# Substitutions in a minibinder against a UspA-family protein

The target was a nucleotide-binding protein of the UspA (universal stress protein) family from *Natranaeroarchaeum*, possibly a single domain of it.

Target sequence: MYDDILLPTIGSPGGERAVAEAIDLAELTGARLHILYVVEDDSRKGLSDGRWETIREALRSEARDVLAGVESEATAAGVEAITHVGEGRADEAITDYASENGIDAIVMGTHARTGVNKFLLGSVTENVIRRAEQPVLVVRLDED

Starting binder, 75 residues: MKTLILFVFNYKKNGERKSKPVEVEKGKITKKELKKIYKKLIKKIIEETDDDEIEEILREFDKFFYMIYLLVFGN

Here is the predicted structure of the unmutated complex.
């Protein structure tokens, strides 16, 4: 039914509930959890090739650390995890990965701002919803 | 603290993309309320979909709603 679930993450503190919900869904369905970190192109900011390569490797190293942490959470819950570091525009990288890897559902986080009880979607999340062929779950922790 | 989830079902009708959102607060929504949402949305999908695509779209919609049921009520 659901065999592969995608959790895109950027290591933001606001994404912890989305991680928990993605792991719960994978456990309940028996799916593999794909954990994707996207190194975005806008980090390049017109740098020389040599300077960009140094920064890019630092960003990819951070990505691997974040992925390892989420992978550890997943395996502690008995969920098979697959990790990947992508590059480019986040929305495109997410939807391309989902298409190329047979993803059945995409789980994303969002942040609530003060005084809002409705979903406040960021541009990446809105674009993923518009582009994805799969169901998209947007998870928010409402603190009141 | 509350966990809010927006479940978005995506499908195509004659090459056009369509989305049907379902907002859920875990711990508050009842099975009866979810069933009402299911019936309302399935009626809309039937009205928007041509006969030759409808069976596959409804199969995928049922799969989508089963996922909601599992995540909200399964433990």
């Amino acid at each position: 039914m659901y065999d592969d679930i995608l959790l895109p993450t950027i290591g933001s503190p606001g994404g912890e509930r989305a991680v928990a919900e993605a792991i719960d869904l994978a456990e309940l369905t028996g799916a593999r959890l794909h954990i994707l970190y996207v190194v975005e192109d806008d980090s390049r900011k017109g740098l020389s090739d040599g300077r960009w390569e140094t920064i890019r490797e630092a960003l990819r190293s951070e990505a691997r650390d974040v992925l390892a942490g989420v992978e550890s959470e997943a395996t502690a819950a008995g969920v098979e995890a697959i990790t990947h570091v992508g590059e480019g525009r986040a929305d495109e990288a997410i939807t391309d990965y989902a298409s190329e890897n047979g993803i059945d559902a995409i789980v994303m986080g969002t942040h609530a701002r003060t005084g809002v009880n409705k979903f406040l979607l960021g541009s990446v999340t809105e674009n993923v919803i518009r582009r994805a062929e799969q169901p998209v779950l947007v998870v928010r922790l409402d603190e009141d | 603290m509350k966990t809010l989830i927006l479940f978005v079902f995506n499908y195509k009708k004659n090459g056009e993309r369509k989305s049907k959102p379902v907002e859920v607060e875990k711990g508050k929504i009842t099975k009866k309320e979810l069933k009402k949402i299911y019936k309302k949305l399935i009626k809309k999908i039937i009205e928007e979909t041509d006969d030759d695509e409808i069976e596959e779209i409804l199969r995928e919609f049922d799969k989508f709603f089963y996922m909601i049921y599992l995540l909200v009520f399964g433990n």

The target site centred on a strand running from Val136 to Arg140. Around it lay hydrophobic side chains, including Tyr2, Leu25, Phe119 and Ile129, and the acidic Glu21, Asp104 and Glu133. The binder's first strand paired with the target strand through backbone hydrogen bonds, while its second helix lay against the target's N-terminus and the helix bearing Leu25.

All structures and binding outcomes here were computational estimates, and none was measured. Each step made substitutions in the working design, the most favorably predicted binder up to that point, and they were carried forward only if the variant outperformed it.

## Step 1: Asn10Val and Asn75Met

The Asn10Val and Asn75Met variant performed about as well in silico as the starting design, which was retained. In the first strand, valine gave up Asn10's hydrogen bonds to the backbone of target Ala132 and Gln134 and instead rested against Glu133 and Gln134, perhaps an even trade. The binder's last residue only grazed target Leu28 in either form.

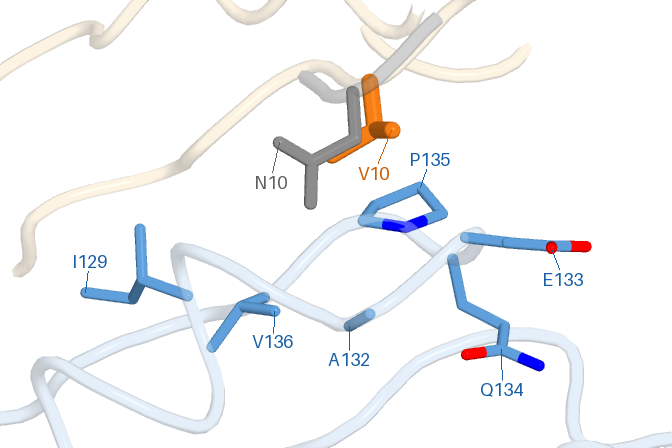
Binder Asn10Val near target Ala132, Glu133 and Gln134, with the old side chain gray, the new one orange and target residues blue. These views use one predicted model apiece and draw its polar contacts as dashes; some don't hold up in repeat predictions, and the text doesn't count them.

## Step 2: Phe7Leu and Lys26Ala

With Phe7Leu and Lys26Ala, the binder greatly underperformed in silico. Phe7, in the first strand, had covered target Leu137, and the loop residue Lys26 had formed a salt bridge with target Glu21. The variant could not be placed reliably on the target, so lost hydrophobic surface and lost charge were only possible explanations.

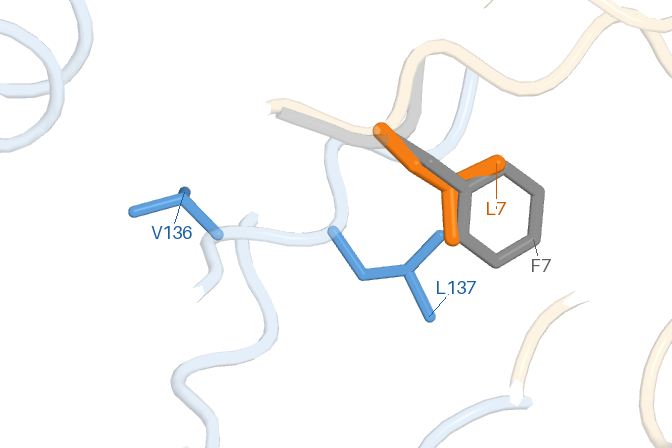
Binder Phe7Leu beside target Val136 and Leu137.

## Step 3: Lys26Ala and Lys63Ile

Pairing Lys26Ala with Lys63Ile gave a design that underperformed by a wide margin in silico. From the second helix, Lys63 had hydrogen-bonded to target Met1 and Tyr2 and paired with target Asp104. No dependable binding arrangement emerged, possibly because neither replacement could form a salt bridge.

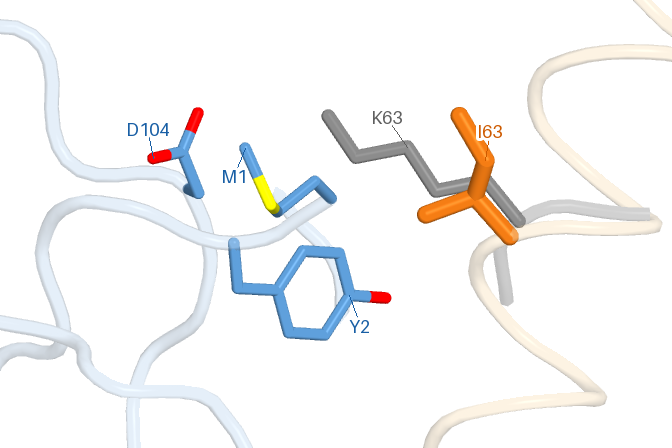
Binder Lys63Ile with target Met1, Tyr2 and Asp104.

## Step 4: Lys12Asn, Phe64Ile and Met67Phe

The combination of Lys12Asn, Phe64Ile and Met67Phe underperformed severely in silico. Lys12 had paired with target Glu133. In the second helix, Phe64 had rested on target Pro135, and Met67 among target Tyr2, Leu25 and Leu137. The new complex was too uncertain to show which interactions had suffered.

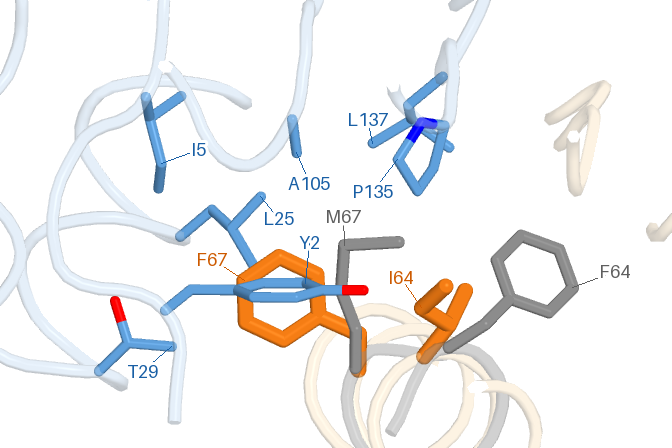
Binder Met67Phe and Phe64Ile near target Tyr2, Leu25, Pro135 and Leu137.

## Step 5: Thr3Ile, Glu48Asp and Met67Leu

In silico, Thr3Ile, Glu48Asp and Met67Leu together greatly underperformed the working design. Ile3 lost threonine's contact with target Glu21, and position 48 lay outside the interface. Leu67 kept methionine's partners, but nearby Lys63 stopped packing against target Met1, and Leu71 against target Asp24. Branched leucine may have seated the helix differently from flexible methionine.

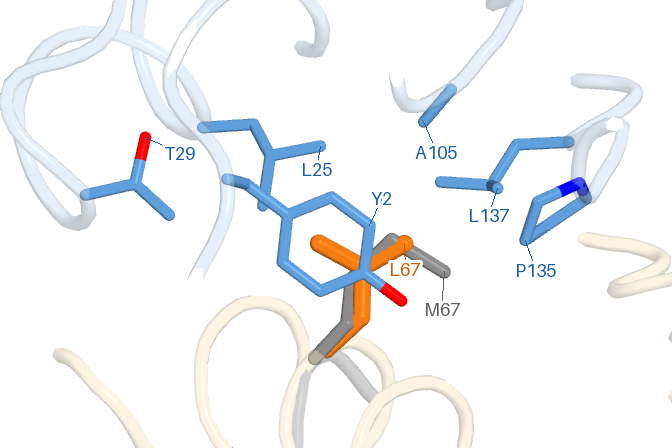
Binder Met67Leu among target Tyr2, Leu25 and Leu137.

## Step 6: Phe7Trp, Ser19Ala and Lys26Gln

A variant carrying Phe7Trp, Ser19Ala and Lys26Gln underperformed heavily in silico. Trp7 still covered target Leu137, but neutral Gln26 lost the salt bridge to target Glu21, and Ala19 lost a marginal contact with target Ile129. Binder Lys63 also disengaged from target Tyr2. New contacts from Met67 to target Met1 and Thr29 apparently did not compensate.

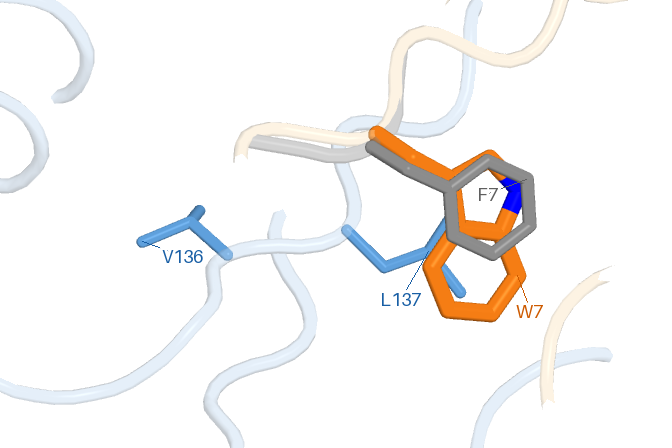
Binder Phe7Trp beside target Val136 and Leu137.

## Step 7: Phe7Tyr and Glu23Leu

After Phe7Tyr and Glu23Leu, the design underperformed sharply in silico. Glu23, in the second strand, had leaned on target Phe119, and the new contacts could not be modelled reliably. Smaller, larger and more polar replacements for Phe7 had now all accompanied large losses. This suggested a close fit of phenylalanine to target Leu137, although none was tested alone.

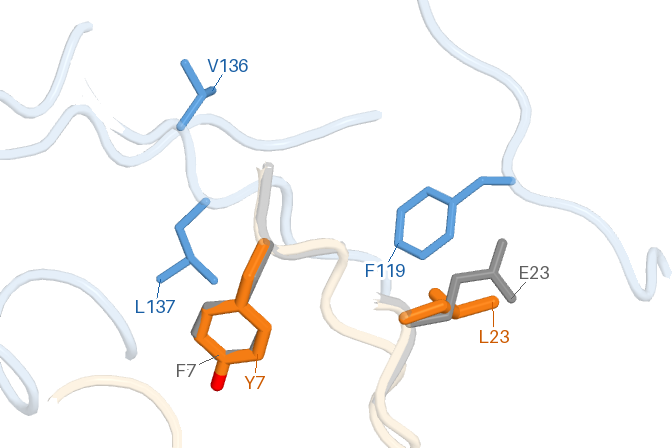
Binder Phe7Tyr and Glu23Leu with target Phe119, Val136 and Leu137.

## Step 8: Lys2His, Ile5Met and Val8Trp

Lys2His, Ile5Met and Val8Trp jointly underperformed by a large margin in silico. His2 lost contact with target Asp142, and Met5 exchanged target Val139 for Leu137. Trp8 kept its backbone bond to target Val136, but its packing moved from that residue to Val138. Contacts also disappeared at binder positions 3, 23 and 67, as might happen if added bulk displaced the strand.

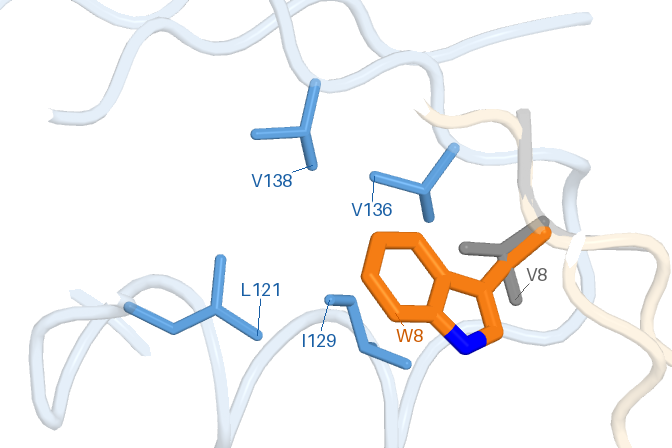
Binder Val8Trp among target Leu121, Ile129, Val136 and Val138.

## Step 9: Ile5Phe, Lys63Arg and Leu71Val

The design with Ile5Phe, Lys63Arg and Leu71Val underperformed in silico. Phe5 added contact with target Leu137, and Arg63 preserved lysine's interactions. However, Leu71 had lain against target Asp24 and Leu25, whereas the shorter valine scarcely reached the surface. Binder Thr3 also lost its packing, and Val8 its packing against target Val136. These losses may have outweighed the gains.

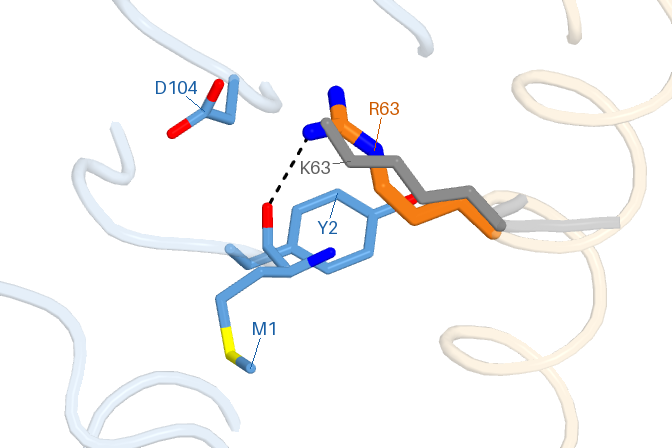
Binder Lys63Arg with target Met1, Tyr2 and Asp104.

## Step 10: Leu6Phe and Lys63Arg

Combined, Leu6Phe and Lys63Arg greatly underperformed in silico. Phe6 kept the backbone bond to target Val138 and packed against it, but neither Phe6 nor binder Leu4 still covered target Phe119. This time Arg63 retained only its backbone bond to target Tyr2, so conserving the charge did not guarantee the salt bridge.

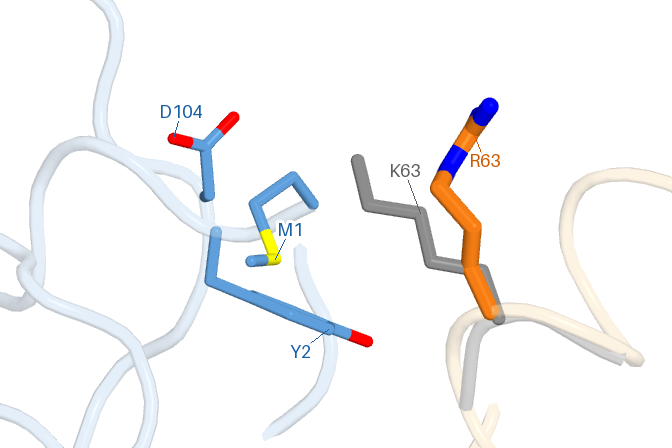
Binder Lys63Arg near target Met1, Tyr2 and Asp104.

## Step 11: Leu4Gln and Arg17Lys

With Leu4Gln and Arg17Lys, the binder outperformed the working design in silico, and both substitutions were carried forward. Gln4 preserved leucine's packing against target Phe119 and Arg140 and the backbone pairing, while its amide added a hydrogen bond to Arg140. In the binder's second strand, Lys17 gave up packing against target Arg131 but bonded to the backbone of target Ile129 as well as Arg130 and Ala132. Lysine's compact ammonium group plausibly suited these clustered carbonyls, although either substitution could have supplied the gain.

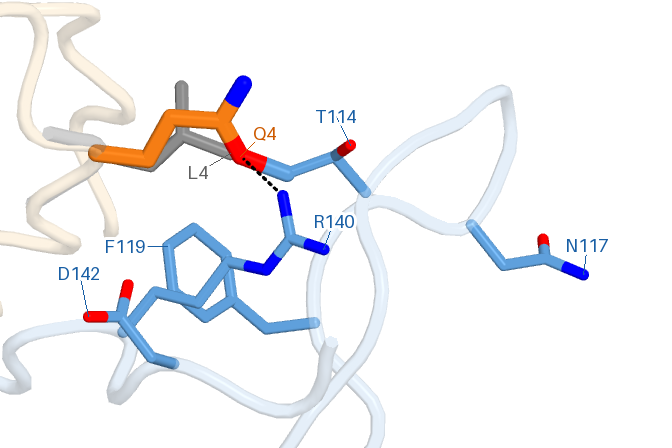
Binder Leu4Gln near target Phe119, Arg140 and Asp142.

## Step 12: Lys2Trp and Lys63Tyr

The Lys2Trp and Lys63Tyr variant underperformed the new working design in silico. Position 2 only brushed target Arg17 before and after. Tyr63 made glancing contact with target Met1 and Tyr2, where lysine had packed, and binder Tyr66 lost target Met1. A rigid ring may have fitted the target's N-terminus less well.

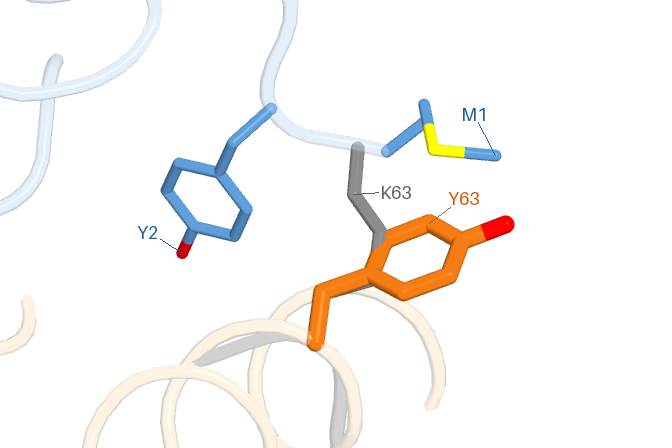
Binder Lys63Tyr beside target Met1 and Tyr2.

## Step 13: Thr3Asp, Val8Thr and Leu70Ala

Introducing Thr3Asp, Val8Thr and Leu70Ala made the design underperform severely in silico. Its placement was uncertain, leaving only chemical inference. Asp3 would bring a negative charge near target Glu21, and Thr8 a hydroxyl into valine's hydrophobic contact with target Ile129 and Val136. Leu70 had merely skimmed target Leu28 and Thr29.

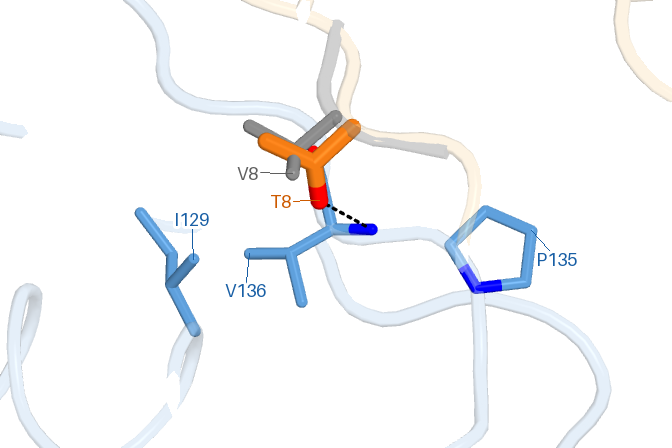
Binder Val8Thr with target Ile129, Pro135 and Val136.

## Step 14: Lys26Arg, Lys63Arg and Phe64Tyr

Lys26Arg, Lys63Arg and Phe64Tyr together underperformed heavily in silico. Arg26 formed salt bridges with target Asp24 as well as Glu21. However, Arg63 lost its packing against target Met1 and Tyr2, and Tyr64, still on target Pro135, lost its backbone bond to Tyr2. Extra charge pairing apparently could not offset the losses, which included Val8's packing against target Val136.

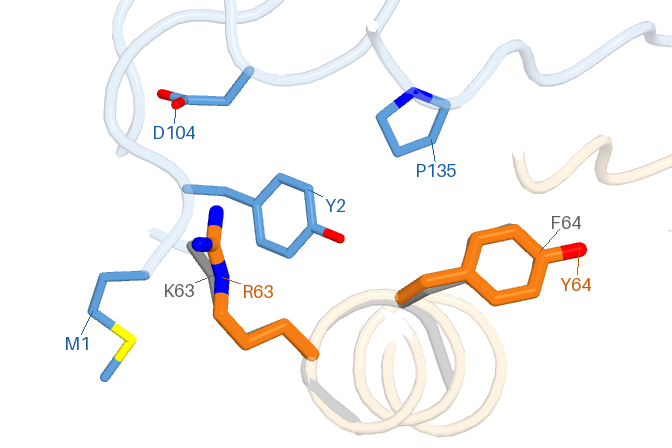
Binder Lys63Arg and Phe64Tyr near target Met1, Tyr2, Asp104 and Pro135.

## Step 15: Met1Ser, Lys13Val and Glu23Phe

A variant carrying Met1Ser, Lys13Val and Glu23Phe outperformed the working design in silico and replaced it. Binder positions 1 and 13 had no persistent target contact before or after. Phe23 lay against target Phe119, as glutamate had, and an aromatic ring probably suited that nonpolar partner better than a carboxylate. No new contact accounted for the gain, however, and the three substitutions were not separated.

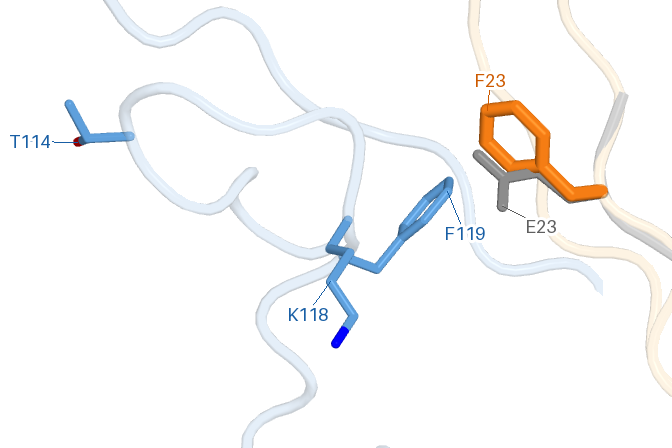
Binder Glu23Phe with target Thr114, Lys118 and Phe119.

## Step 16: Asn14Lys and Lys35Glu

Asn14Lys and Lys35Glu left performance in silico essentially unchanged and were not kept. Neither position 14, in a loop, nor position 35, in the first helix, engaged the target in either form, which probably explained why their charges mattered little.

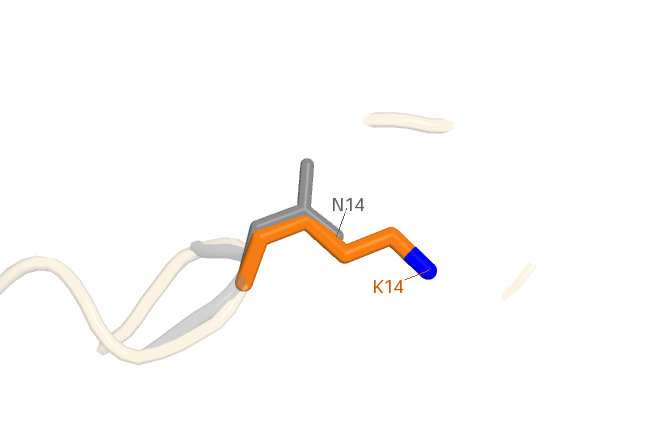
Binder Asn14Lys, with no target residue near enough to be drawn.

## Step 17: Thr3Asn, Lys63Ser and Met67Leu

In silico, the Thr3Asn, Lys63Ser and Met67Leu design underperformed by a wide margin. Asn3 lost target Glu21 and only grazed target Arg17. Ser63 kept target Tyr2 but lost target Met1 and Asp104, consistent with its short, uncharged side chain. Leu67 retained methionine's partners, yet binder Leu71 again lost target Asp24, as in step 5.

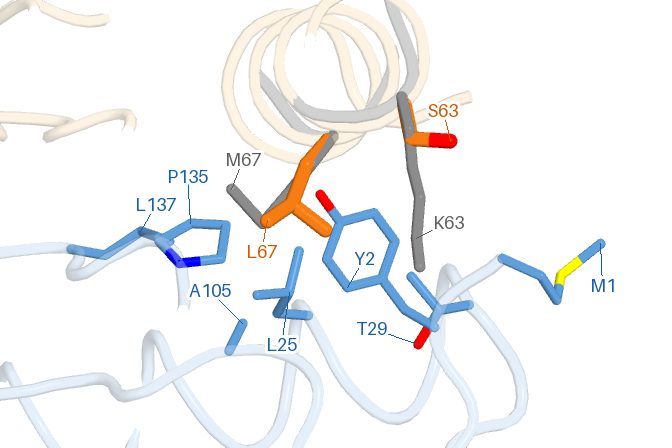
Binder Met67Leu and Lys63Ser near target Met1, Tyr2, Leu25 and Leu137.

## Step 18: Val8Gln and Tyr66Phe

The binder bearing Val8Gln and Tyr66Phe underperformed in silico. Gln8 kept valine's contacts with target Ile129 and Val136, though a polar amide probably suited them less well. Phe66, lacking tyrosine's hydroxyl, no longer rested on target Met1, and neighboring Lys63 lost its salt bridge to target Asp104.

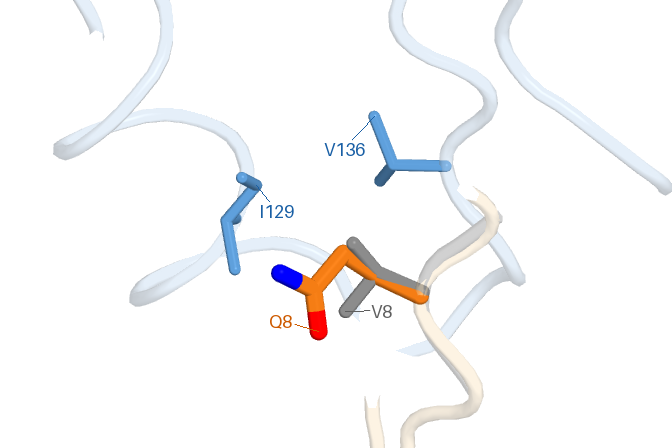
Binder Val8Gln beside target Ile129 and Val136.

## Step 19: Thr3Gln, Phe23Met and Met67Tyr

Together, Thr3Gln, Phe23Met and Met67Tyr greatly underperformed in silico. Gln3 hydrogen-bonded to target Arg17 but left target Glu21, and Met23 lost target Phe119. Tyr67 bonded to the backbone of target Met1 and Tyr2 while leaving target Leu25 and Leu137, and binder Lys63 lost its own hydrogen bonds to that N-terminus. The new polar contacts seemed a poor exchange for hydrophobic packing.

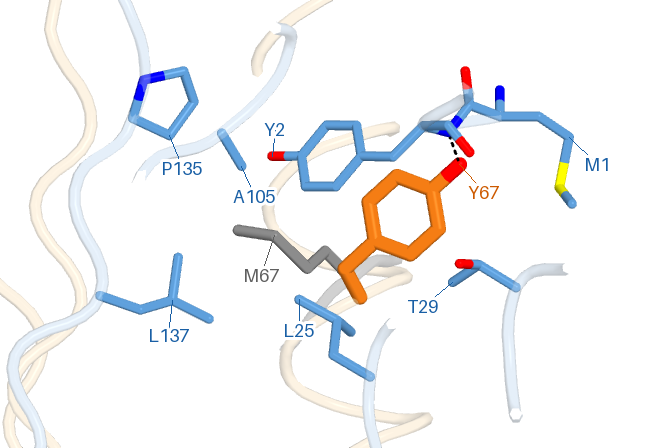
Binder Met67Tyr among target Met1, Tyr2, Leu25, Thr29 and Leu137.

## The resulting design

The best design overall came from step 15 and carried Met1Ser, Leu4Gln, Lys13Val, Arg17Lys and Glu23Phe. It outperformed the starting binder in silico, and its interface was predicted with confidence.

Final sequence: SKTQILFVFNYKVNGEKKSKPVFVEKGKITKKELKKIYKKLIKKIIEETDDDEIEEILREFDKFFYMIYLLVFGN

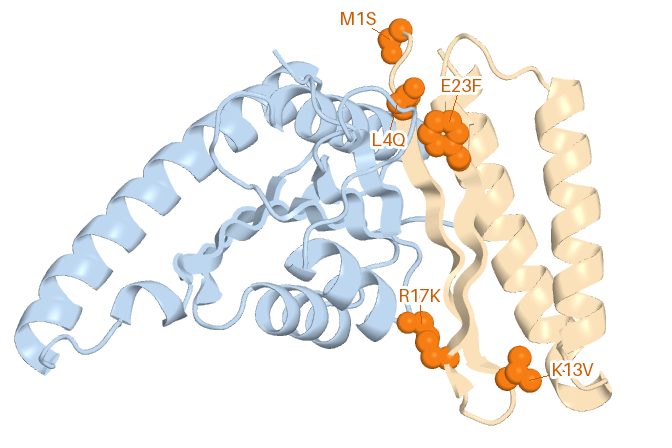
The final complex, with the target pale blue, the binder pale orange and side chains that differ from the start as orange spheres.

## What the predictions favored

The predictions favored a binder strand whose positions 4, 6 and 8 paired with the backbone of target Arg140, Val138 and Val136. Glutamine at position 4 combined packing with a hydrogen bond, while Ile5, Leu6, Phe7 and Val8 supplied hydrophobic cover. In the second strand, the preferred design set an aromatic residue at 23 against target Phe119 and lysine at 17 against backbone carbonyls. Lys12 and Lys26 complemented target Glu133 and Glu21.

On the second helix, the predictions favored lysine at 63 for the target's N-terminus and Asp104, phenylalanine at 64 and tyrosine at 66. Flexible methionine at 67 and leucine at 71 covered the patch around target Leu25.

Because substitutions always came in groups, each preference remained an inference. The predictions argued against bulky or polar residues at binder position 8, against uncovering target Phe119, and against replacing binder Thr3, Phe7, Lys26, Lys63 or Met67, even with chemically similar side chains.